# Side-chain changes in an antibody Fv directed at a Paenibacillus WYL domain

The binder covers a surface of the target built mostly from β-strands, together with a short loop that connects two of them. Aromatic and aliphatic side chains form a hydrophobic patch there, bordered by glutamines, arginines, glutamates and a histidine. The target is a WYL domain-containing protein from Paenibacillus, possibly represented here by just one domain, and the binder is an antibody Fv. All structures and outcomes described below are computed, and none comes from measurement.

Target sequence: MERYIGHIIEVIYLDIDNKTKQRRIEVLMVENGLVKAFCHQRQALRMIRIENILAVKQVSVSSRVS

Starting design: VH: QVQLVQSGAEVKKPGSSVKVSCKASGYVSDRNAVSWVRQAPGQGLEYLGYILPYIDYSNYNEKFKGRVTITADKSTSTAYMELSSLRSEDTAVYYCARIIYDKKRDTTREVWGQGTMVTVSS VL: DVVMTQSPLSLPVTLGQPASISCRSSQSLLLSNGDTSLNWFQQRPGQSPRRLIYKMSTRESGVPDRFSGSGSGTDFTLKISRVEAEDVGVYYCMQNLIPERTFGQGTKLEIK

Backbone model:
Amino acid sequence: MERYIGHIIEVIYLDIDNKTKQRRIEVLMVENGLVKAFCHQRQALRMIRIENILAVKQVSVSSRVS
Amino acid sequence: QVQLVQSGAEVKKPGSSVKVSCKASGYVSDRNAVSWVRQAPGQGLEYLGYILPYIDYSNYNEKFKGRVTITADKSTSTAYMELSSLRSEDTAVYYCARIIYDKKRDTTREVWGQGTMVTVSS
Amino acid sequence: DVVMTQSPLSLPVTLGQPASISCRSSQSLLLSNGDTSLNWFQQRPGQSPRRLIYKMSTRESGVPDRFSGSGSGTDFTLKISRVEAEDVGVYYCMQNLIPERTFGQGTKLEIK
């Protein structure tokens, strides 16, 4: 997960209710088994346990060009 | 009802710095970003960057990287934007914005500060 | 950069009539979960901007239902079904697909 720091990814994970979520997030930090990420659409911090991540897809690099 | 109250207007000389404050008048979640946007006179809106107060993480529009610093004081619910090496092109109204939970409606909405005019003149 | 282009830049409208503002993005704003990363803002004369619509079609709390948003991945429309005097101002579209948010140039709505 550390290799995704500074990248926008699409993640599929289990939330606290064991429901599958699919989110587009920017990975900011990976600490103590926890991914700290920012959802630009909601302007909100997301914190996801690594053990609950089911799949990761790195988004096209062109989405970072500004 | 939560409001974002910004510091007063400033007149600055080129080469100096300005620091604008943005204080929430009620409860805000530190997990929501505080964003900064500016508007030059007669012009559109331009994004500067944001801070996530909960983890003390800031990110800046590349155009301003190296000149802009965004910070927050969680104990006072106040965010700050500092712009250095000021130029006449930096003359603008500077706004903060933040997502607020509206308890009455059980919804969220985006709230903006009143704006801070920064005039850079020689 | 994601470039946002609005039209028209000036929109005179008769009170009580509909208004329509277009916005085009240089990239698709459609997310894999079906949401669209497109927002509309209103700035009344002398006031701060106010978000009207997010996710392309979701109205912000407190925004009248005469405002509606629609579109595709790159072409978007803000509609006002019946323009009121309080609707005078400048309207901006904005993308938040990527960290560097960008706005359209603005459309000035006036009562003629």

Numbering runs sequentially along each chain and follows no antibody scheme. Binder residues carry the label heavy or light, and residues without either label belong to the target.

In the starting design, heavy CDR-H2 lies across target Leu28, Met29, Phe38, Leu45 and Met47. Target Gln43 forms hydrogen bonds with heavy Ser35, heavy Glu110 and light Arg101. The light chain also meets the target loop at His40 and Gln41 and extends to Glu10 and Gln22. Each variant is made from the running best, initially the starting design, and is compared with it.

## Heavy Tyr50Phe

With heavy Tyr50Phe, predicted affinity is lower. The tyrosine, in CDR-H2, rests against target Phe38 and His40, whereas the phenylalanine variant cannot be placed reliably on the target. Only the hydroxyl is removed, which suggests that it helps to position the ring or suits the polar surroundings, although it makes no steady hydrogen bond to the target in the starting design.

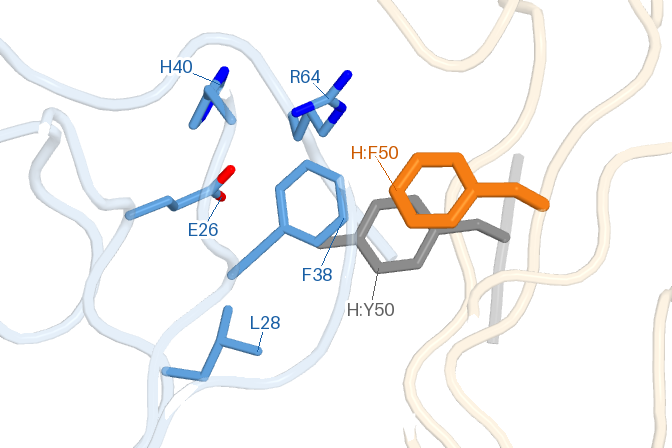
Heavy Tyr50Phe, with the old side chain in gray, the new one in orange, and target residues including Glu26, Phe38 and His40 in blue. The close-ups each come from a single predicted structure, whose polar contacts are dashed; the description keeps to bonds found in a majority of the models.

## Heavy Ile55Trp

The heavy Ile55Trp variant is expected to be a much weaker binder. Isoleucine at this CDR-H2 position fits against target Met29 and Leu45, and with tryptophan the model finds no dependable binding arrangement. Both side chains are hydrophobic, so the likely difficulty is the size and rigidity of the indole ring.

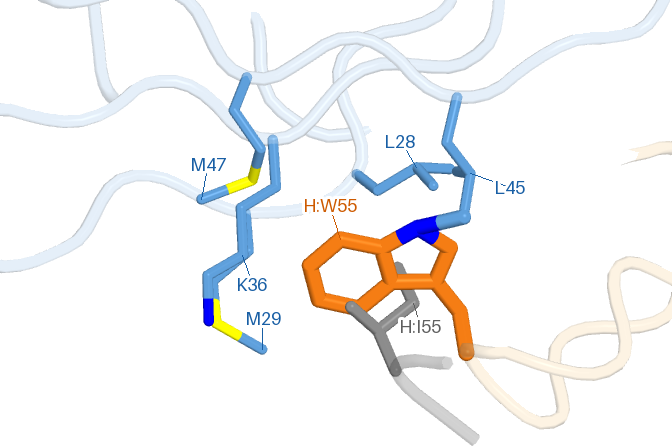
Heavy Ile55Trp beside target Leu28, Met29, Lys36, Leu45 and Met47.

## Heavy Asp30Leu/heavy Tyr54Leu/light Leu97Ile

Combining heavy Asp30Leu/heavy Tyr54Leu/light Leu97Ile leaves predicted affinity about the same, and the changes are not kept. Heavy position 30 has no lasting contact with the target as either residue. Heavy Leu54 retains the tyrosine's contact with Leu45 but not with Met47, while light Ile97 still lies against Arg24 and adds a backbone hydrogen bond to it.

Elsewhere, light Leu31 reaches Arg24, heavy Arg31 stops packing against Leu45, and light Asn96 loses its bond to the Gln41 backbone. These small gains and losses may offset one another.

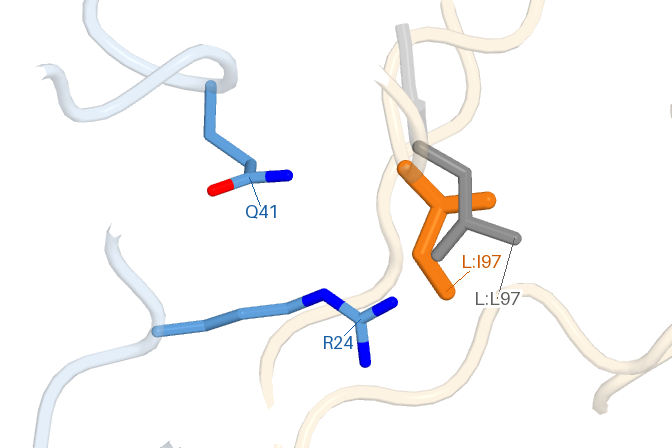
Light Leu97Ile with target Arg24 and Gln41.

## Heavy Glu110Gln

By the model, heavy Glu110Gln makes the design far less likely to bind. The CDR-H3 glutamate forms a hydrogen bond with target Gln43, and no trustworthy complex emerges once it is replaced. Glutamine has nearly the same shape and can also form hydrogen bonds, so the negative charge may be what matters, perhaps by organizing the binder's polar groups around Gln43.

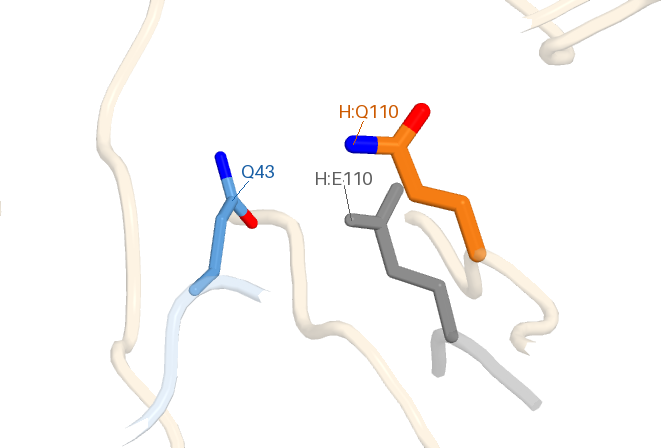
Heavy Glu110Gln next to target Gln43.

## Heavy Ser58Thr/light Ser37Asp/light Asn96Arg

The variant heavy Ser58Thr/light Ser37Asp/light Asn96Arg is expected to bind about as well as the running best, which stays in place. Heavy position 58 makes no steady contact before or after. Light Asp37 touches Gln41 without the serine's hydrogen bond. Light Arg96 gives up the asparagine's bonds to the backbone of His40 and Gln41, keeps its own backbone bond to Gln41, and leans against Gln43.

Light Leu97 gains a backbone bond to Arg24, while Gln43 loses its bond to heavy Glu110 and its packing with light Arg101. That this is tolerated suggests that heavy Glu110 contributes something beyond its direct hydrogen bond.

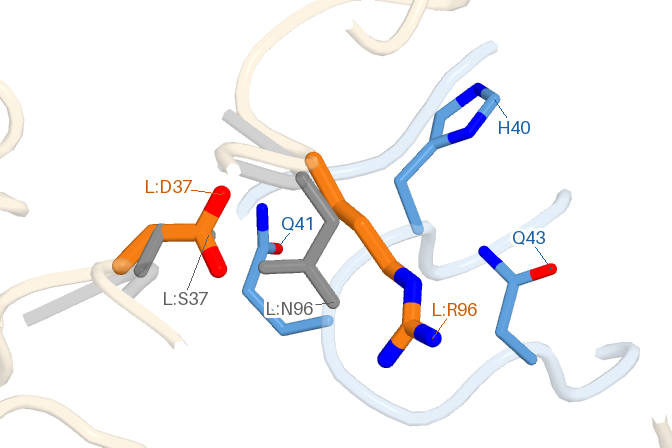
Light Asn96Arg/light Ser37Asp near target His40, Gln41 and Gln43.

## Heavy Arg31His

Heavy Arg31His gives a lower predicted affinity. The CDR-H1 arginine pairs backbone to backbone with target Leu45 and also packs against it. Histidine could in principle make the same backbone bond, but the variant's placement is too uncertain to reveal what is lost.

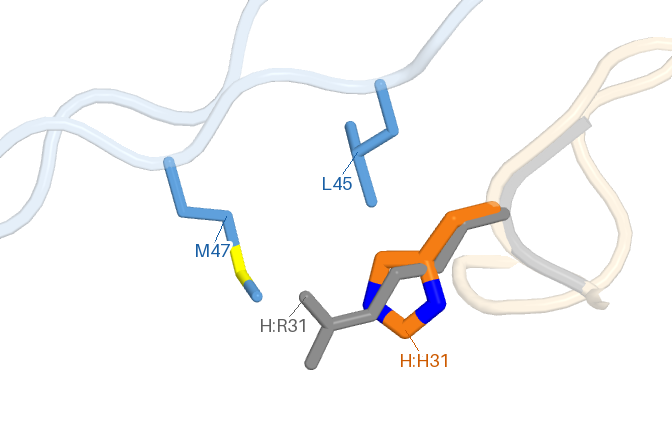
Heavy Arg31His with target Leu45 and Met47.

## Heavy Ile55Tyr/heavy Glu110Gly/light Ile98Leu

A much weaker binder is expected from heavy Ile55Tyr/heavy Glu110Gly/light Ile98Leu, so the starting design remains the running best. Beforehand, heavy Ile55 contacts Met29 and Leu45, heavy Glu110 bonds to Gln43, and light Ile98 only grazes Arg24. Afterwards the model settles on no reliable complex. Either the aromatic ring at heavy position 55 or the missing carboxylate at heavy position 110 could be responsible, in line with the single changes there, but their effects cannot be separated.

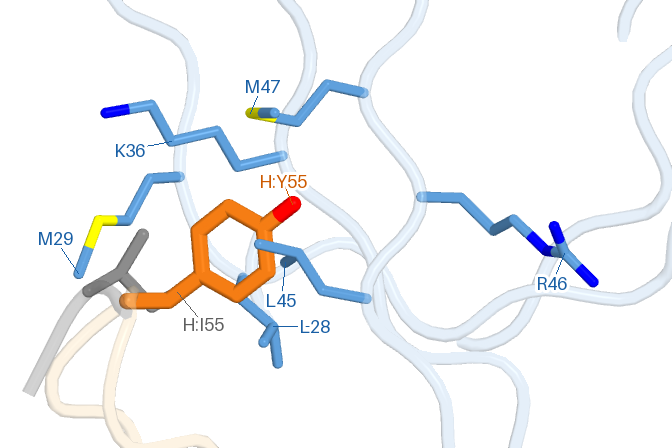
Heavy Ile55Tyr, with the variant laid onto the earlier design's pose, near target Leu28, Met29, Leu45 and Met47.

## Heavy Tyr101Glu

With heavy Tyr101Glu, predicted affinity is higher, and this variant becomes the running best. The CDR-H3 tyrosine has no stable contact with the target, whereas glutamate forms salt bridges with Arg42 and Arg46. Heavy Asp106, in the same loop, also gains a salt bridge to Arg42. The improvement plausibly comes from giving this basic edge of the site a complementary charge at a previously unengaged position.

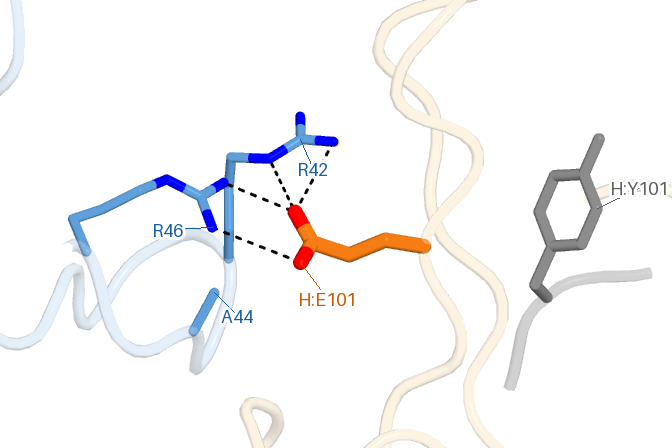
Heavy Tyr101Glu, with the old binder laid onto the new pose, beside target Arg42, Ala44 and Arg46.

## Heavy Leu52Phe

The heavy Leu52Phe variant is far less likely to bind, by the model. Leucine in CDR-H2 nestles against target Phe38 and Leu45, and the phenylalanine variant yields no convincing bound structure. The space over this part of the hydrophobic patch probably accommodates an aliphatic side chain but not a broader ring.

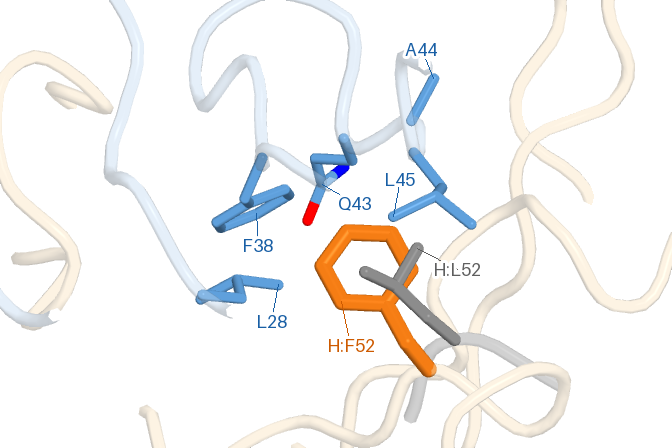
Heavy Leu52Phe among target Leu28, Phe38, Gln43, Ala44 and Leu45.

## Heavy Ser35Arg/heavy Ile55Met/light Ser32Arg

Predicted affinity is much lower for heavy Ser35Arg/heavy Ile55Met/light Ser32Arg. In the running best, heavy Ser35 bonds to Gln43, heavy Ile55 contacts Leu45, and light Ser32 bonds to Glu10 and Gln22. The variant has no well-defined position on the target from which to read new contacts. Long arginines may crowd polar sites that fit serine, although no individual change can be blamed.

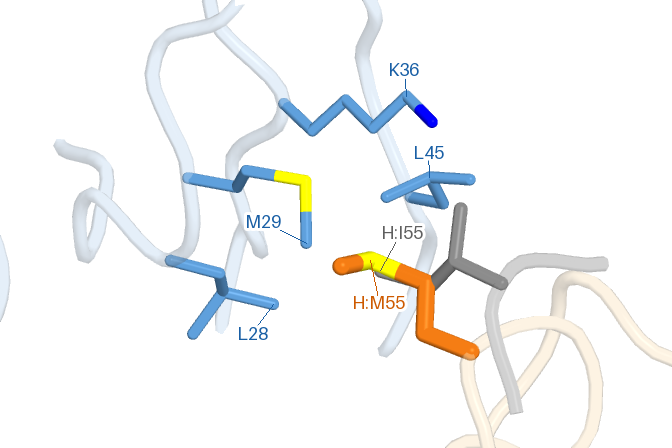
Heavy Ile55Met with target Leu28, Met29, Lys36 and Leu45.

## Heavy Tyr54Val

Heavy Tyr54Val is expected to produce a weaker binder. The CDR-H2 tyrosine spans target Leu45 and Met47, while valine scarcely reaches Leu45. Heavy Arg31 also loses its packing against Leu45, and light Asn96 its bond to the Gln41 backbone. A short, β-branched side chain seems poorly suited to covering this end of the patch.

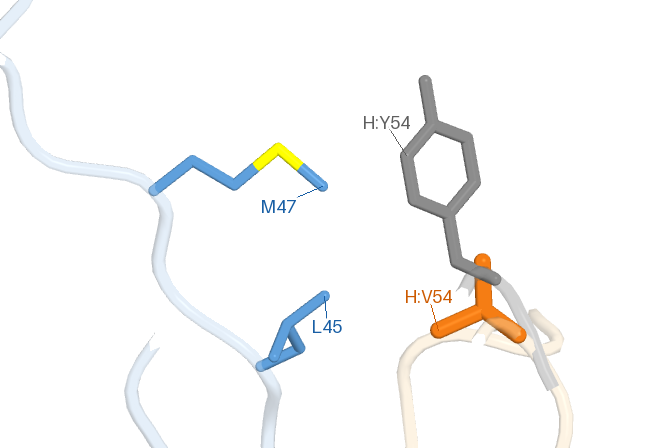
Heavy Tyr54Val beside target Leu45 and Met47.

## Light Asp35Glu

Light Asp35Glu is expected to produce a much stronger binder, and it joins heavy Tyr101Glu in the running best. The CDR-L1 aspartate makes no persistent contact, but glutamate, longer by one methylene, forms a salt bridge with target Arg42. Since the charge is unchanged, reach is the likely explanation.

Heavy Glu101 gives up its own bridge to Arg42 while keeping Arg46, so the glutamates now serve different arginines. Light Leu31 also gains contact with Arg24, and light Asn96 loses its bond to the Gln41 backbone.

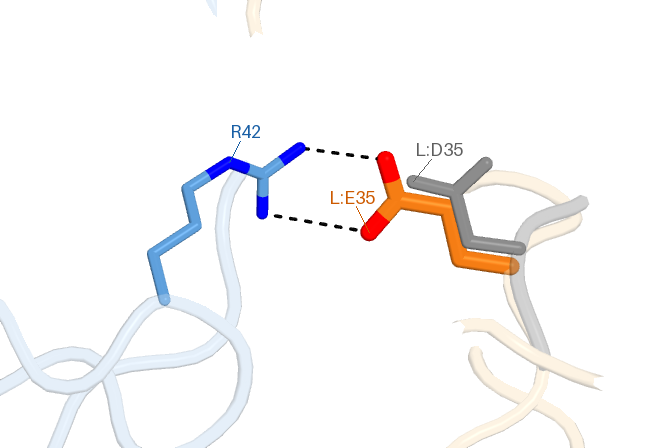
Light Asp35Glu and target Arg42.

## Heavy Leu52Ile/light Ile98Gly/light Pro99Ser

By the model, heavy Leu52Ile/light Ile98Gly/light Pro99Ser is more likely to bind, and all three changes are carried forward. Heavy Ile52 preserves the leucine's contacts with Phe38 and Leu45. In CDR-L3, light Ile98 only brushes His40, and light Pro99 lies against Ile8 and His40. Their replacements each form a backbone hydrogen bond to His40, and light Leu97 gains one to Gln41.

Introducing glycine and removing proline may free the loop to turn its backbone toward the target. No variant isolates these changes, so the gain belongs to the set.

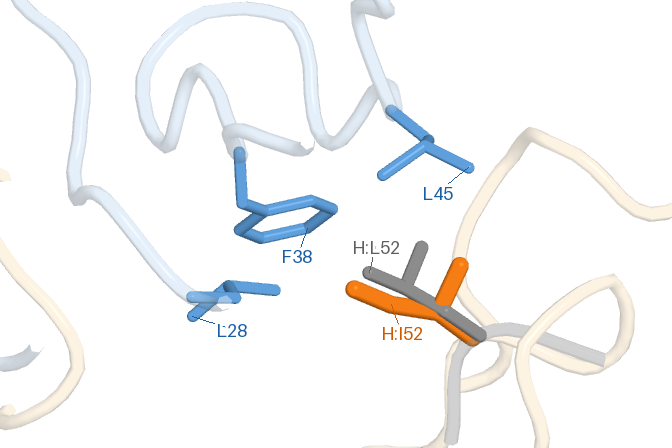
Heavy Leu52Ile with target Leu28, Phe38 and Leu45.

## Heavy Tyr54Leu

On its own, heavy Tyr54Leu leaves predicted affinity essentially unchanged and is not adopted. Leucine makes only glancing contact with Leu45 and Met47, where tyrosine packs against both, and heavy Lys103 comes to rest against Arg46. An aromatic ring thus appears dispensable here. Leucine may fare better than valine because it extends further, although the two are tested in different backgrounds.

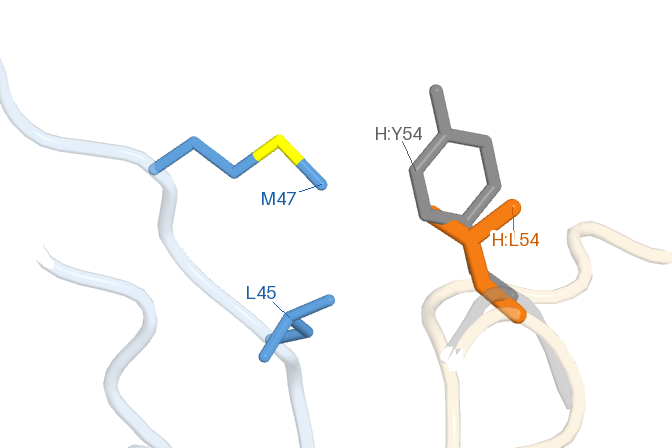
Heavy Tyr54Leu near target Leu45 and Met47.

## Heavy Arg31Tyr

The heavy Arg31Tyr variant is about as likely to bind as the running best, by the model, and does not replace it. Tyrosine maintains both the backbone pairing and the packing with Leu45, although heavy Tyr54 loses contact with Met47. A positive charge therefore seems unnecessary at heavy position 31. The contacts do not explain why histidine fares worse, though its shorter reach is one possibility.

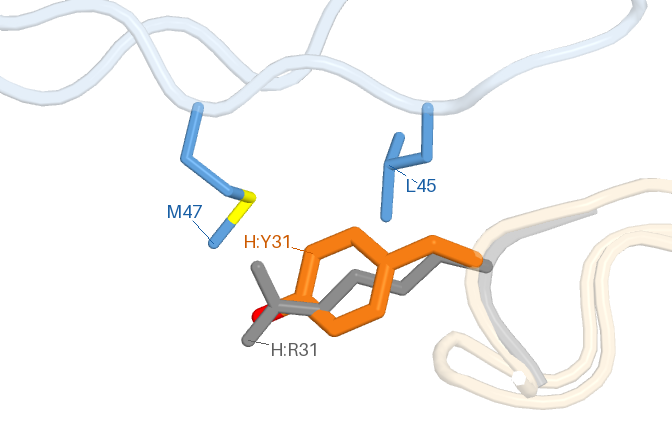
Heavy Arg31Tyr alongside target Leu45 and Met47.

## Heavy Ile99Asp/light Ser32Gln/light Ser37Asn

For heavy Ile99Asp/light Ser32Gln/light Ser37Asn, predicted affinity is far lower. Heavy Asp99 contacts Gln43 as the isoleucine does. Light Gln32 lies against Glu10 and Lys57 in place of the serine's bonds to Glu10 and Gln22, and light Asn37 touches Gln41 but no longer bonds to it.

Heavy Glu110 also loses its bond to Gln43, and light Asn96 and light Leu97 lose their backbone bonds to Gln41. The surfaces still meet, but polar groups are probably buried without suitable partners, a cost that cannot be assigned to any one change.

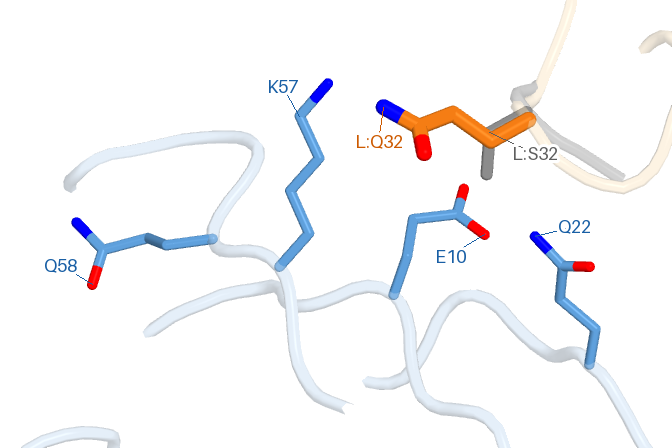
Light Ser32Gln with target Glu10, Gln22, Lys57 and Gln58.

## Heavy Tyr54Thr/heavy Ile55Pro/light Ser99Thr

The combination heavy Tyr54Thr/heavy Ile55Pro/light Ser99Thr is expected to be a weaker binder. Heavy Thr54 loses Met47 and hardly meets Leu45, much like valine. Heavy Pro55 adds Leu28 and Met29 to the isoleucine's contact with Leu45, but heavy Ile52 loses its hold on Leu45. Light Thr99 rests against His40 without the serine's backbone bond.

Heavy Tyr50 and heavy Tyr57 both gain hydrogen bonds to Glu26. The new contacts apparently fail to make up for poorer coverage of Leu45 and the lost bond to His40.

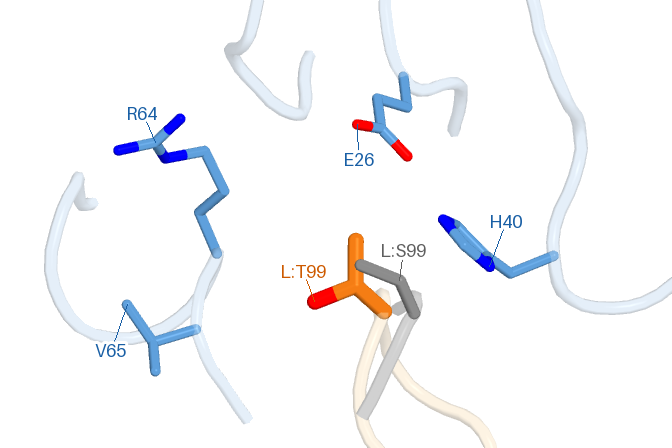
Light Ser99Thr near target Glu26, His40, Arg64 and Val65.

## Heavy Tyr54Leu/heavy Lys103Glu/light Ser32Gly

Predicted affinity hardly moves with heavy Tyr54Leu/heavy Lys103Glu/light Ser32Gly, and the running best is retained. Heavy Leu54 again only skims Leu45 and Met47. Heavy Glu103 replaces a positive charge near Arg46 with packing and a salt bridge, while light Gly32 uses its backbone to bond to the serine's partners, Glu10 and Gln22. The contacts do not show why the charge reversal brings no net gain. Arg46 may already be adequately paired with heavy Glu101, or the other changes may cancel a benefit.

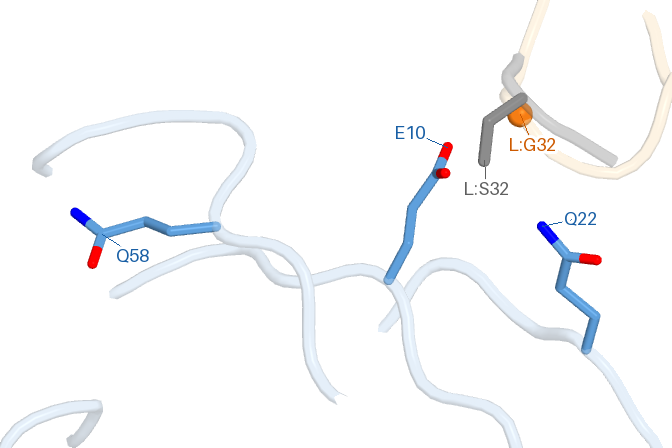
Light Ser32Gly with target Glu10, Gln22 and Gln58.

## Heavy Leu52Ile/Tyr101Glu and light Asp35Glu/Ile98Gly/Pro99Ser together

The best design of the series carries heavy Leu52Ile/Tyr101Glu and light Asp35Glu/Ile98Gly/Pro99Ser. Its predicted affinity is much higher than that of the starting design, and its interface is modelled with confidence.

Final design: VH: QVQLVQSGAEVKKPGSSVKVSCKASGYVSDRNAVSWVRQAPGQGLEYLGYIIPYIDYSNYNEKFKGRVTITADKSTSTAYMELSSLRSEDTAVYYCARIIEDKKRDTTREVWGQGTMVTVSS VL: DVVMTQSPLSLPVTLGQPASISCRSSQSLLLSNGETSLNWFQQRPGQSPRRLIYKMSTRESGVPDRFSGSGSGTDFTLKISRVEAEDVGVYYCMQNLGSERTFGQGTKLEIK

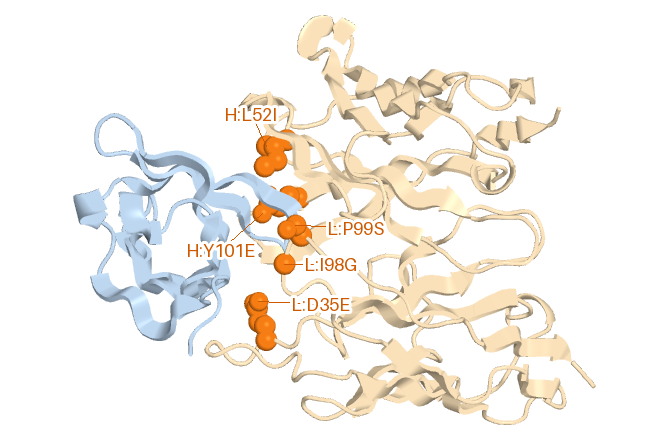
The whole final complex, with the target in pale blue, the binder in pale orange and the side chains that differ from the start as orange spheres.

## What the target asks of a binder

The predictions favor acidic side chains that can reach the target's arginines. Glutamate at light position 35 pairs with Arg42 and glutamate at heavy position 101 with Arg46, supported by heavy Asp106 at Arg23 and Arg42. A further acid at heavy position 103 shows no benefit in the combination tested.

Over the hydrophobic patch around Phe38 and Leu45, they favor tyrosine at heavy position 50, leucine or isoleucine at heavy 52, and isoleucine at heavy 55. Heavy 54 accepts tyrosine or leucine, and heavy 31 accepts arginine or tyrosine. Around His40, Gln41 and Gln43, the preferred arrangement keeps heavy Glu110 charged, retains serines at heavy 35 and light 37, and lets the CDR-L3 backbone form hydrogen bonds, as it does with light Gly98 and light Ser99. A small residue at light 32 appears to suit Glu10 and Gln22.

The predictions disfavor aromatic bulk at heavy 52 or 55, phenylalanine at heavy 50, histidine at heavy 31, short β-branched residues at heavy 54 and loss of the carboxylate at heavy 110. On the less direct evidence of combined changes, they also disfavor arginine or amide side chains in place of the interface serines.